# Substitutions in a nanobody against a bacterial DUF952 domain-containing protein

The starting design is a nanobody (VHH) that meets its target, a bacterial DUF952 domain-containing protein, with all three CDRs and a little framework. The structures and binding effects described here are all computed predictions, not measurements.

Target: MSAVAYKLVDRSEWTAALAAGAYAGSAVDLADGYIHMSTASQLAETARRHYAGKSDLVLVEVALAPLGDALKWEASRGGDLFPHLFAPLPATAGSPQRGLSVDAEGVMRFDDGAVGWP

Starting nanobody: QVQLVESGGALVQPGGSLRLSCAASGFTSDTIAMRWYRQAPGKEREWVATIPLFIPRAAYEDSVKGRFTISRDDARNTVYLQMNSLKPEDTAVYYCAKRTRPSDRGRTDESWGQGTQVTVSS

Predicted starting complex, target first:
């Protein structure tokens, strides 16, 4: 059982979430009705599939235990279980965080110089 | 089996307003969101708006932002779509949809009603 999950978030959206106390989700999350997250093993593919070419992101590490029954593990295409959150994400559950971009090839490039995940 | 019944569709002039209603026979514990779709003749069904049950913020397709508002009345198990500043391109059959999370390892699923016709024409 993973103790944490990860969310790639626009820096501006996460800054607003810190001020508000909670993150309501991305446009896609809201359209779908829940917050999508990734495990550590799922994150690189998420970045490649959905974030290629995007800059000014933060990677938010999300503690799962405090989320309680609002956290569900659901199958996607391919049968793998993904962590889905059926509530706003409390800002206190989403630390630590690291700044990054995802290049055109889908590689995560952290502000501290680290390349790739993990 | 949840039944969804849309109502409120009508013929209106450009610039007019309508409020659509969607009566659900009940929200179950696995209901996560209510959504509106629309389908114009000869076109694919497109997403219009979502109101999540557990997140206090609705979402809208870009072409309707600022003109349409989704809301819900939990006491009546009813979802509304307030449509203002209507344009001829809003002409479509509008469908209410219930998005559910299966009780086992299934995927998020969605059911629709039969639709209500909105026509924006002079």
């Amino acid at each position: 059982m993973s103790a944490v999950a990860y969310k790639l978030v626009d820096r501006s959206e996460w800054t607003a979430a810190l001020a508000a106390g909670a993150y309501a989700g991305s446009a896609v999350d809201l359209a779908d009705g829940y917050i999508h997250m990734s495990t550590a093993s799922q994150l690189a593919e998420t970045a490649r599939r959905h974030y290629a070419g995007k800059s000014d992101l933060v990677l938010v590490e999300v503690a799962l235990a405090p989320l309680g029954d609002a956290l569900k593990w659901e199958a996607s295409r391919g049968g793998d279980l993904f962590p889905h959150l059926f509530a706003p994400l409390p800002a206190t559950a989403g630390s630590p965080q690291r700044g990054l971009s995802v290049d055109a090839e889908g590689v995560m490039r952290f502000d501290d110089g680290a390349v790739g995940w993990p | 089996q949840v039944q969804l019944v849309e109502s409120g569709g009508a013929l209106v002039q450009p610039g007019g307003s309508l409020r659509l209603s969607c009566a659900a026979s009940g929200f179950t514990s696995d209901t996560i969101a209510m959504r509106w779709y629309r389908q114009a003749p000869g076109k694919e069904r497109e997403w219009v708006a979502t109101i999540p049950l557990f997140i206090p913020r609705a979402a809208y397709e870009d072409s309707v932002k600022g003109r349409f508002t989704i809301s819900r009345d939990d006491a009546r198990n009813t979802v509304y779509l307030q449509m203002n500043s209507l344009k001829p391109e809003d002409t479509a059959v509008y469908y209410c949809a219930k998005r559910t999370r299966p009780s086992d390892r299934g995927r998020t699923d969605e059911s629709w009603g039969q639709g209500t016709q909105v026509t924006v024409s002079s």

Numbering is sequential along each chain and follows no antibody scheme. The nanobody gathers around a short target helix carrying L30, A31 and D32. Binder R35 and T50 hydrogen-bond to the backbone of target A31, framework W47 rests against that alanine, and CDR2 covers target L30. Binder I32 lies against target Y34 and F86, while CDR3 reaches target D32 and a strand bearing K72 and E74.

Each trial modifies the best design so far, called the incumbent, and is compared with it.

## Trial 1: F54L/P56Y

In CDR2, F54 rests against target F86, and P56 grazes target P88. With leucine and tyrosine in their places, the design ranks far lower.

No reliable binding pose emerges. Losing an aromatic contact or the proline's backbone constraint could be responsible, but the two effects cannot be separated here.

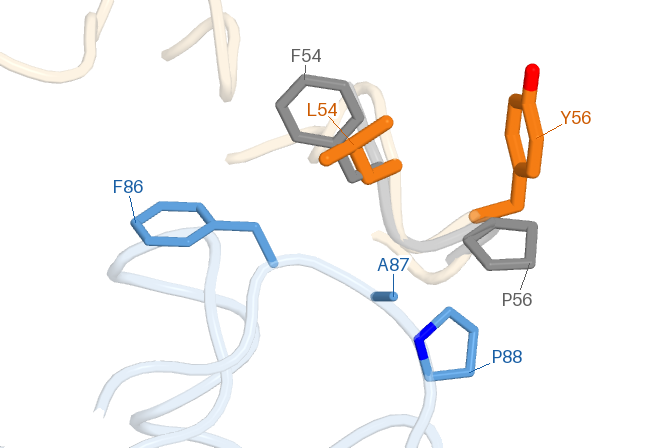
F54L/P56Y beside target F86, A87 and P88, with old side chains gray, new ones orange and target residues blue. Dashes in these pictures mark polar contacts in a single prediction; the description keeps to bonds found in a majority of the models.

## Trial 2: I55M

Binder I55, in CDR2, contacts target A24, L30 and Y34. The methionine variant is predicted to bind more tightly and becomes the incumbent.

M55 keeps those partners and adds target D29 and G33, probably because a longer, flexible chain follows the end of the helix more closely. Binder P56 also gains target A24 and binder P102 gains target K72 and F86, although binder P52 leaves target G33.

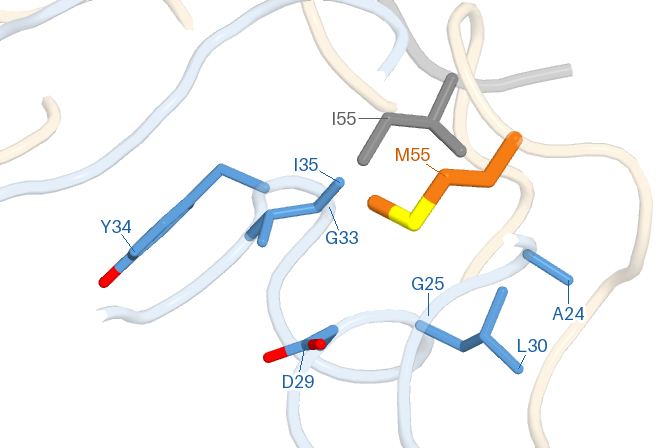
I55M among target residues including A24, D29, L30, G33 and Y34.

## Trial 3: P102L

Leucine replaces a CDR3 proline that lies against target K72, E74 and F86. The variant underperforms in silico.

L102 finds no lasting partner, and the salt bridge from binder D104 to target K72 disappears. The rigid proline may hold this stretch of loop against the strand.

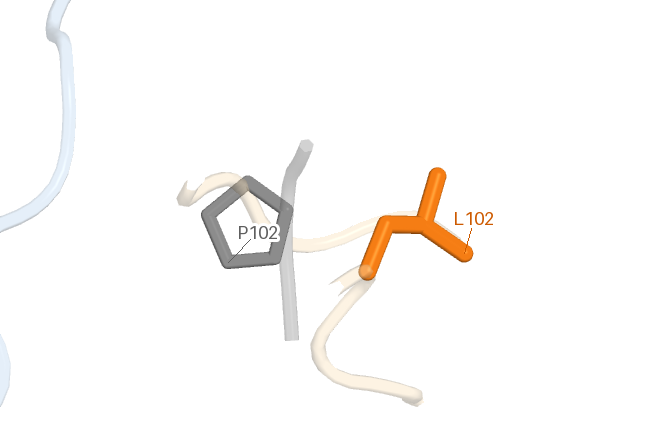
P102L, with the old binder superimposed on the new pose.

## Trial 4: R57L

R57 in CDR2 leans on target L30. Changing it to leucine gives a design predicted to bind far more weakly.

L57 still touches L30, so the local contacts do not explain the drop. Elsewhere, binder F54 loses target A87 and binder D104 loses its salt bridge, which may reflect a shift in seating.

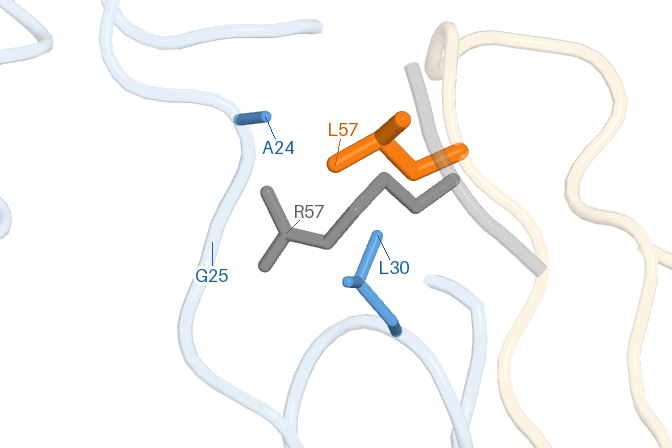
R57L near target A24, G25 and L30.

## Trial 5: F54Y

This substitution adds a hydroxyl to binder F54, which in the incumbent contacts target F86, A87 and P88. The result ranks worse.

Y54 only brushes those residues, and the binder's D104 salt bridge is lost. In this arrangement, the polar hydroxyl may keep the ring from settling onto a largely nonpolar loop.

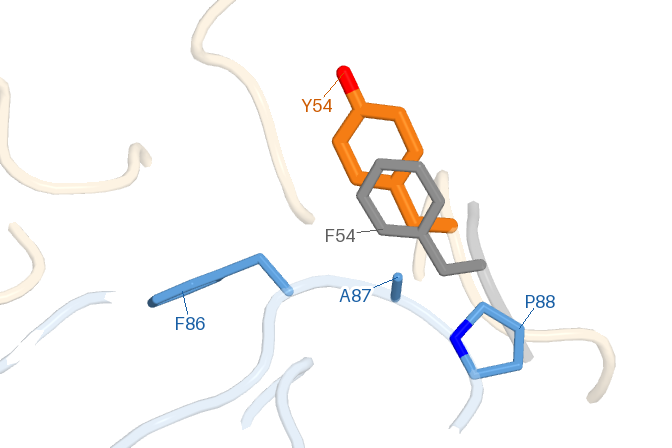
F54Y alongside target F86, A87 and P88.

## Trial 6: R57S

Binder R57, next to target L30, now becomes a small, polar serine. Predicted binding is worse.

S57 keeps the L30 contact. Since serine and leucine both fall short, arginine's length or charge may help while position 55 is methionine, though no specific interaction shows how.

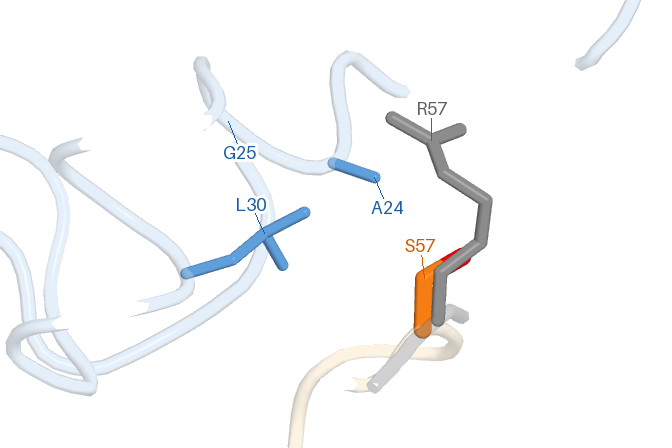
R57S with target A24, G25 and L30.

## Trial 7: D104W

D104 in CDR3 forms a salt bridge with target K72. With tryptophan there, the design ranks lower.

W104 makes no persistent contact. Binder P102 leaves target K72 and F86, and binder R101 sits near the like-charged K72. A new backbone hydrogen bond between binder G106 and target A75 apparently cannot make up for the poorer packing and charge balance.

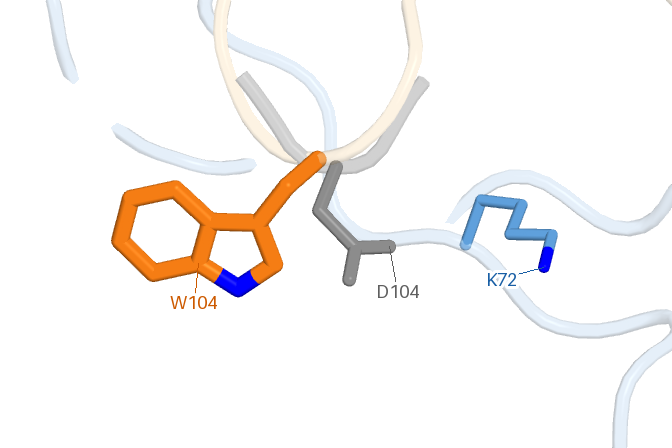
D104W and target K72.

## Trial 8: R99S

Serine replaces CDR3's R99, which holds target D32 through both a salt bridge and a hydrogen bond to its backbone. The variant is predicted to bind far worse.

S99 has no stable hold on the target and is probably too short to span the gap. Binder R35 picks up a hydrogen bond to the D32 backbone, but that seems a poor replacement.

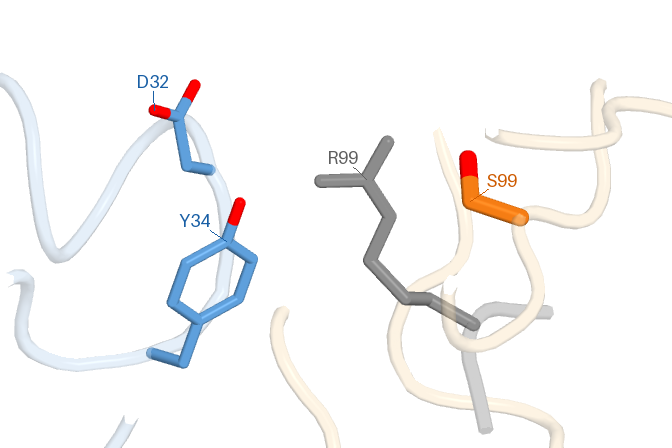
R99S near target D32 and Y34.

## Trial 9: M55L/R57L

Two CDR2 residues become leucine: M55, which contacts target A24, D29, L30, G33 and Y34, and R57, which touches L30. The pair outperforms the incumbent in silico, and both substitutions are carried forward.

L55 trades target A24 and D29 for I35, A87 and P88, while L57 stays on L30. Binder P52 regains target G33.

R57L alone ranks far lower, so the residue at 55 changes how a design carrying L57 fares. Branched L55 may bridge the helix and the target's A87–P88 loop in a way that suits a nonpolar neighbor. Without M55L alone, there is no telling whether L57 helps or is merely tolerated.

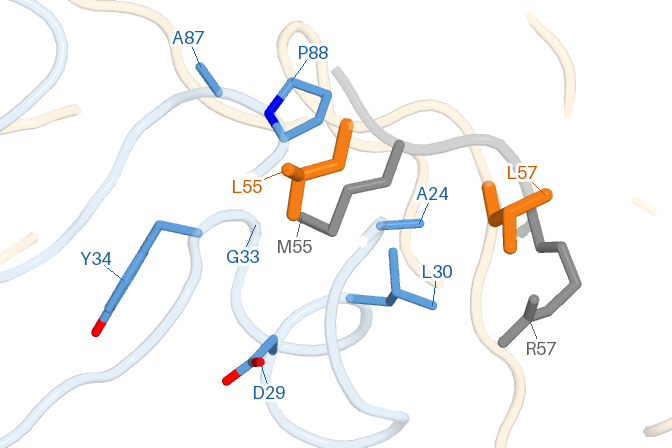
M55L/R57L among target residues including L30, G33, Y34, A87 and P88.

## Trial 10: T108I

In the incumbent, CDR3's T108 makes only glancing contact with target Y34 and E74. Isoleucine ranks higher, and this design takes over as incumbent.

I108 sits against Y34, with no contact changes elsewhere. Isoleucine keeps threonine's β-branching but offers more hydrocarbon, which likely suits the aromatic ring.

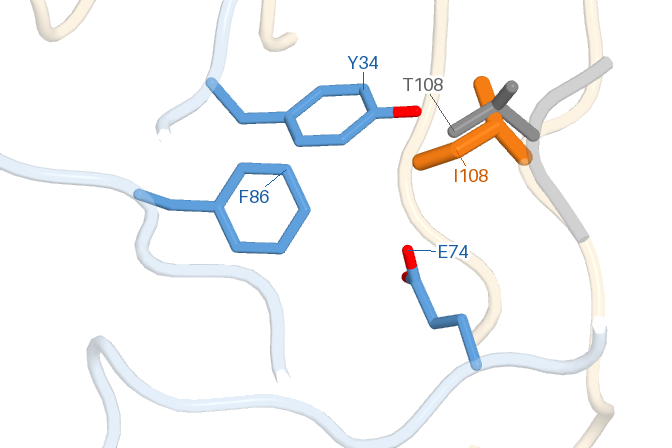
T108I beside target Y34, E74 and F86.

## Trial 11: F54Y

Tyrosine is tried again at binder position 54, where phenylalanine now contacts only target F86. The ranking is about the same, and the incumbent keeps F54.

Y54 preserves the F86 contact. The contrast with trial 5 suggests that the hydroxyl's cost depends on its surroundings, perhaps on the changed neighbors in CDR2.

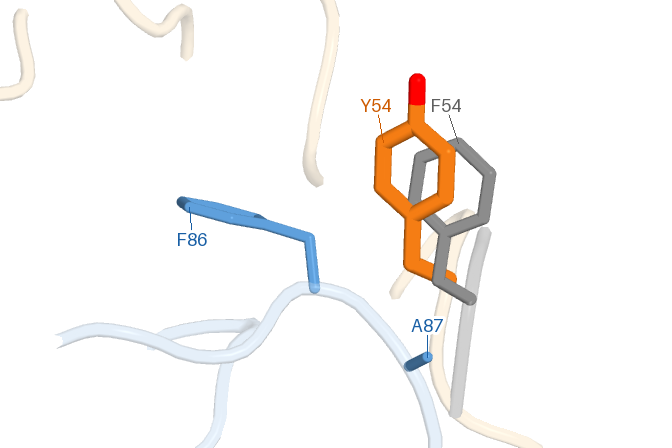
F54Y next to target F86 and A87.

## Trial 12: R105G

Glycine removes the side chain of CDR3's R105, which just skims target W73. Predicted binding is essentially unchanged, so the incumbent stays.

G105 has no regular partner, and the arginine probably contributes little. Binder R101 gains a salt bridge to target E74 while binder R99 loses its bridge to target D32, changes that may offset each other.

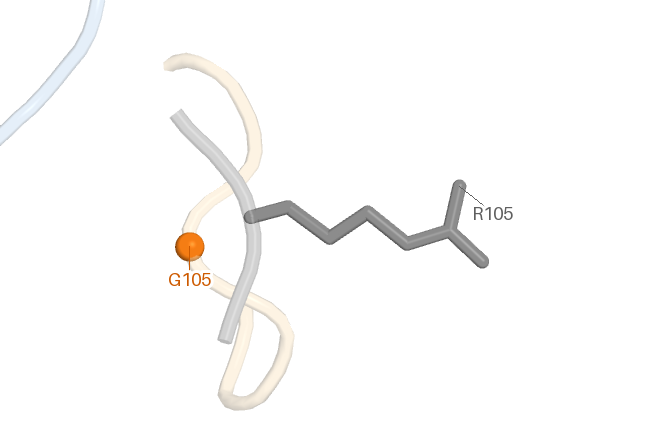
Close-up of R105G in the binder.

## Trial 13: T50I

T50 in CDR2 both touches target A31 and hydrogen-bonds to its backbone. The isoleucine variant ranks far worse.

I50 still touches A31, but its side chain cannot form the bond. Binder R35 and W47 also lose their hold on A31, suggesting that the small, polar threonine helps seat the whole cluster. This is the same exchange as in trial 10, but here the hydroxyl has a partner to lose.

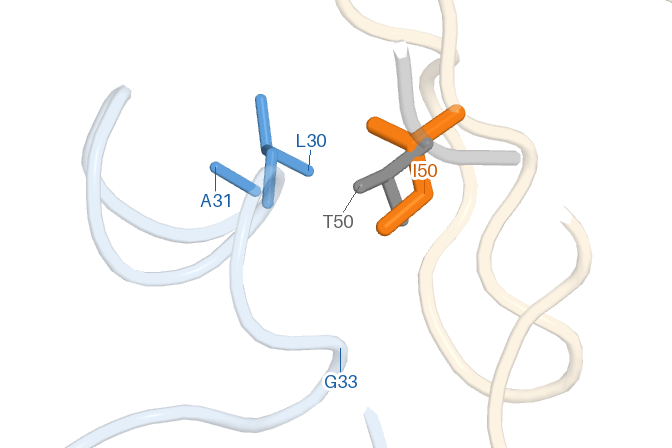
T50I near target L30, A31 and G33.

## Trial 14: P56M

Binder P56 rests on target A24. With methionine in its place, the design underperforms by a wide margin in silico.

M56 loses A24 and only grazes target P88. Proline probably shapes CDR2 so that its neighbors face the target. That would also fit trial 1, although F54 changes there too.

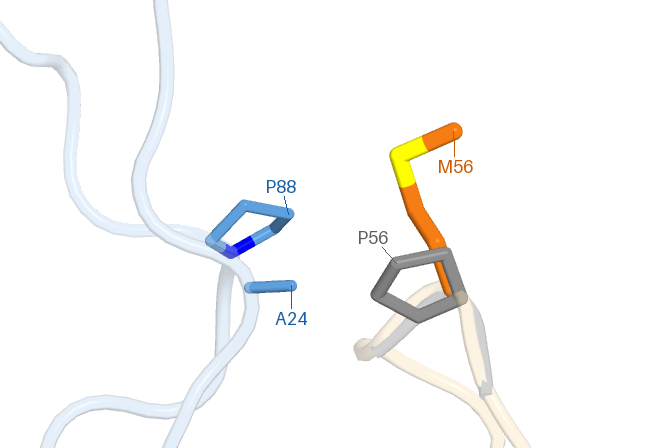
P56M with target A24 and P88.

## Trial 15: D109E

D109 in CDR3 has no consistent target contact, and glutamate lengthens it while keeping the charge. The variant ranks about level with the incumbent and is not adopted.

E109 likewise stays unengaged, the likely reason so little changes. The salt bridge between binder R101 and target E74 appears again, without evident benefit.

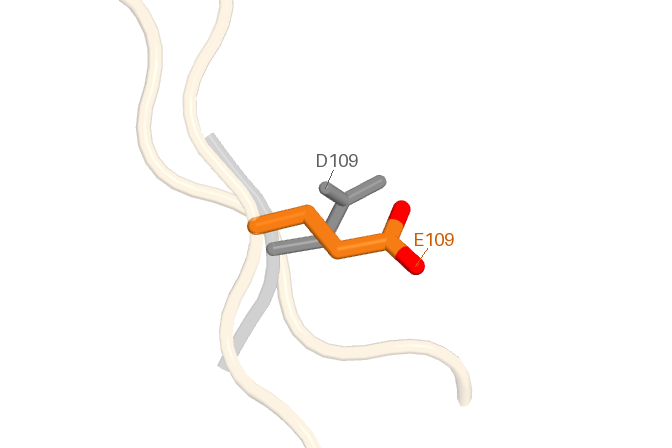
Close-up of D109E in the binder.

## Trial 16: R107G

CDR3's R107 lies against target A75, close to the like-charged target R77. The glycine variant is predicted to bind about as well, and the incumbent stands.

G107 hydrogen-bonds through its backbone to target E74, and that bond plus relief from repulsion may balance the lost packing. As in trial 12, binder R101 gains a salt bridge to E74 and binder R99 loses its bridge to target D32.

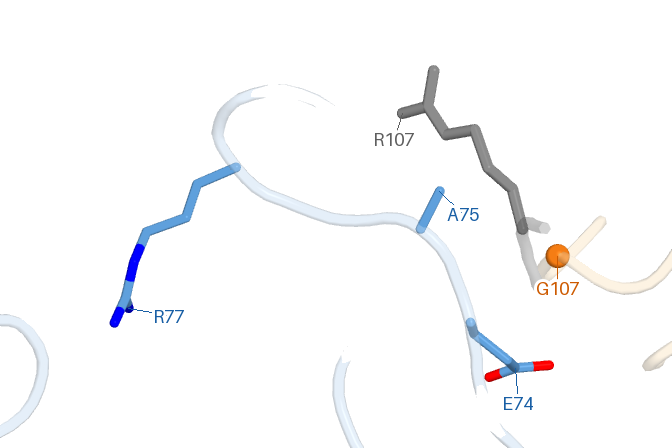
R107G beside target E74, A75 and R77.

## The resulting design: I55L/R57L/T108I

The best design overall is the one from trial 10, with position 55 reaching leucine by way of methionine. It ranks far higher than the start, and its interface is predicted with confidence.

Final nanobody: QVQLVESGGALVQPGGSLRLSCAASGFTSDTIAMRWYRQAPGKEREWVATIPLFLPLAAYEDSVKGRFTISRDDARNTVYLQMNSLKPEDTAVYYCAKRTRPSDRGRIDESWGQGTQVTVSS

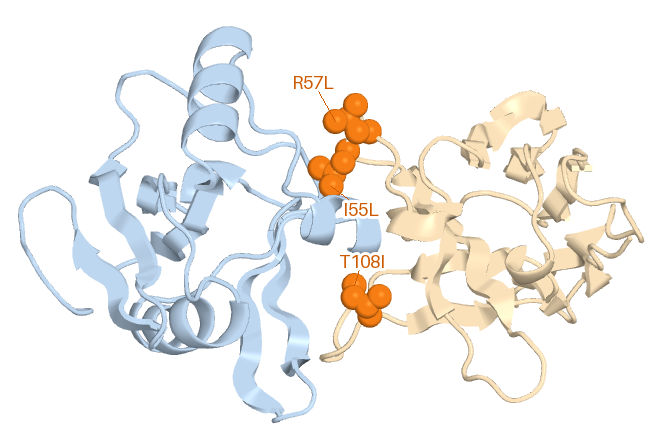
The final complex, with the target pale blue, the binder pale orange and the I55L/R57L/T108I side chains as orange spheres.

## What this target wants from a binder

The predictions favor well-placed polar groups against the short helix. Binder R35 and T50 hydrogen-bond to the backbone of target A31, with binder W47 alongside, and the long R99 reaches target D32. R99's value may lie beyond its salt bridge, which disappears in two variants that rank about level with the incumbent.

Around these anchors, they favor nonpolar side chains. Binder L55 spans target L30, Y34, I35, A87 and P88, and binder I108 joins I32 on target Y34. An aromatic ring at binder position 54 meets target F86, with phenylalanine the safer choice. Leucine at 57 is supported only together with L55.

The changes to avoid, on this computed evidence, are swapping binder T50's hydroxyl for nonpolar bulk, shortening R99, replacing the loop prolines P56 and P102, and putting a bulky aromatic in place of D104. Binder positions 105, 107 and 109 tolerate the substitutions tried, with no predicted gain.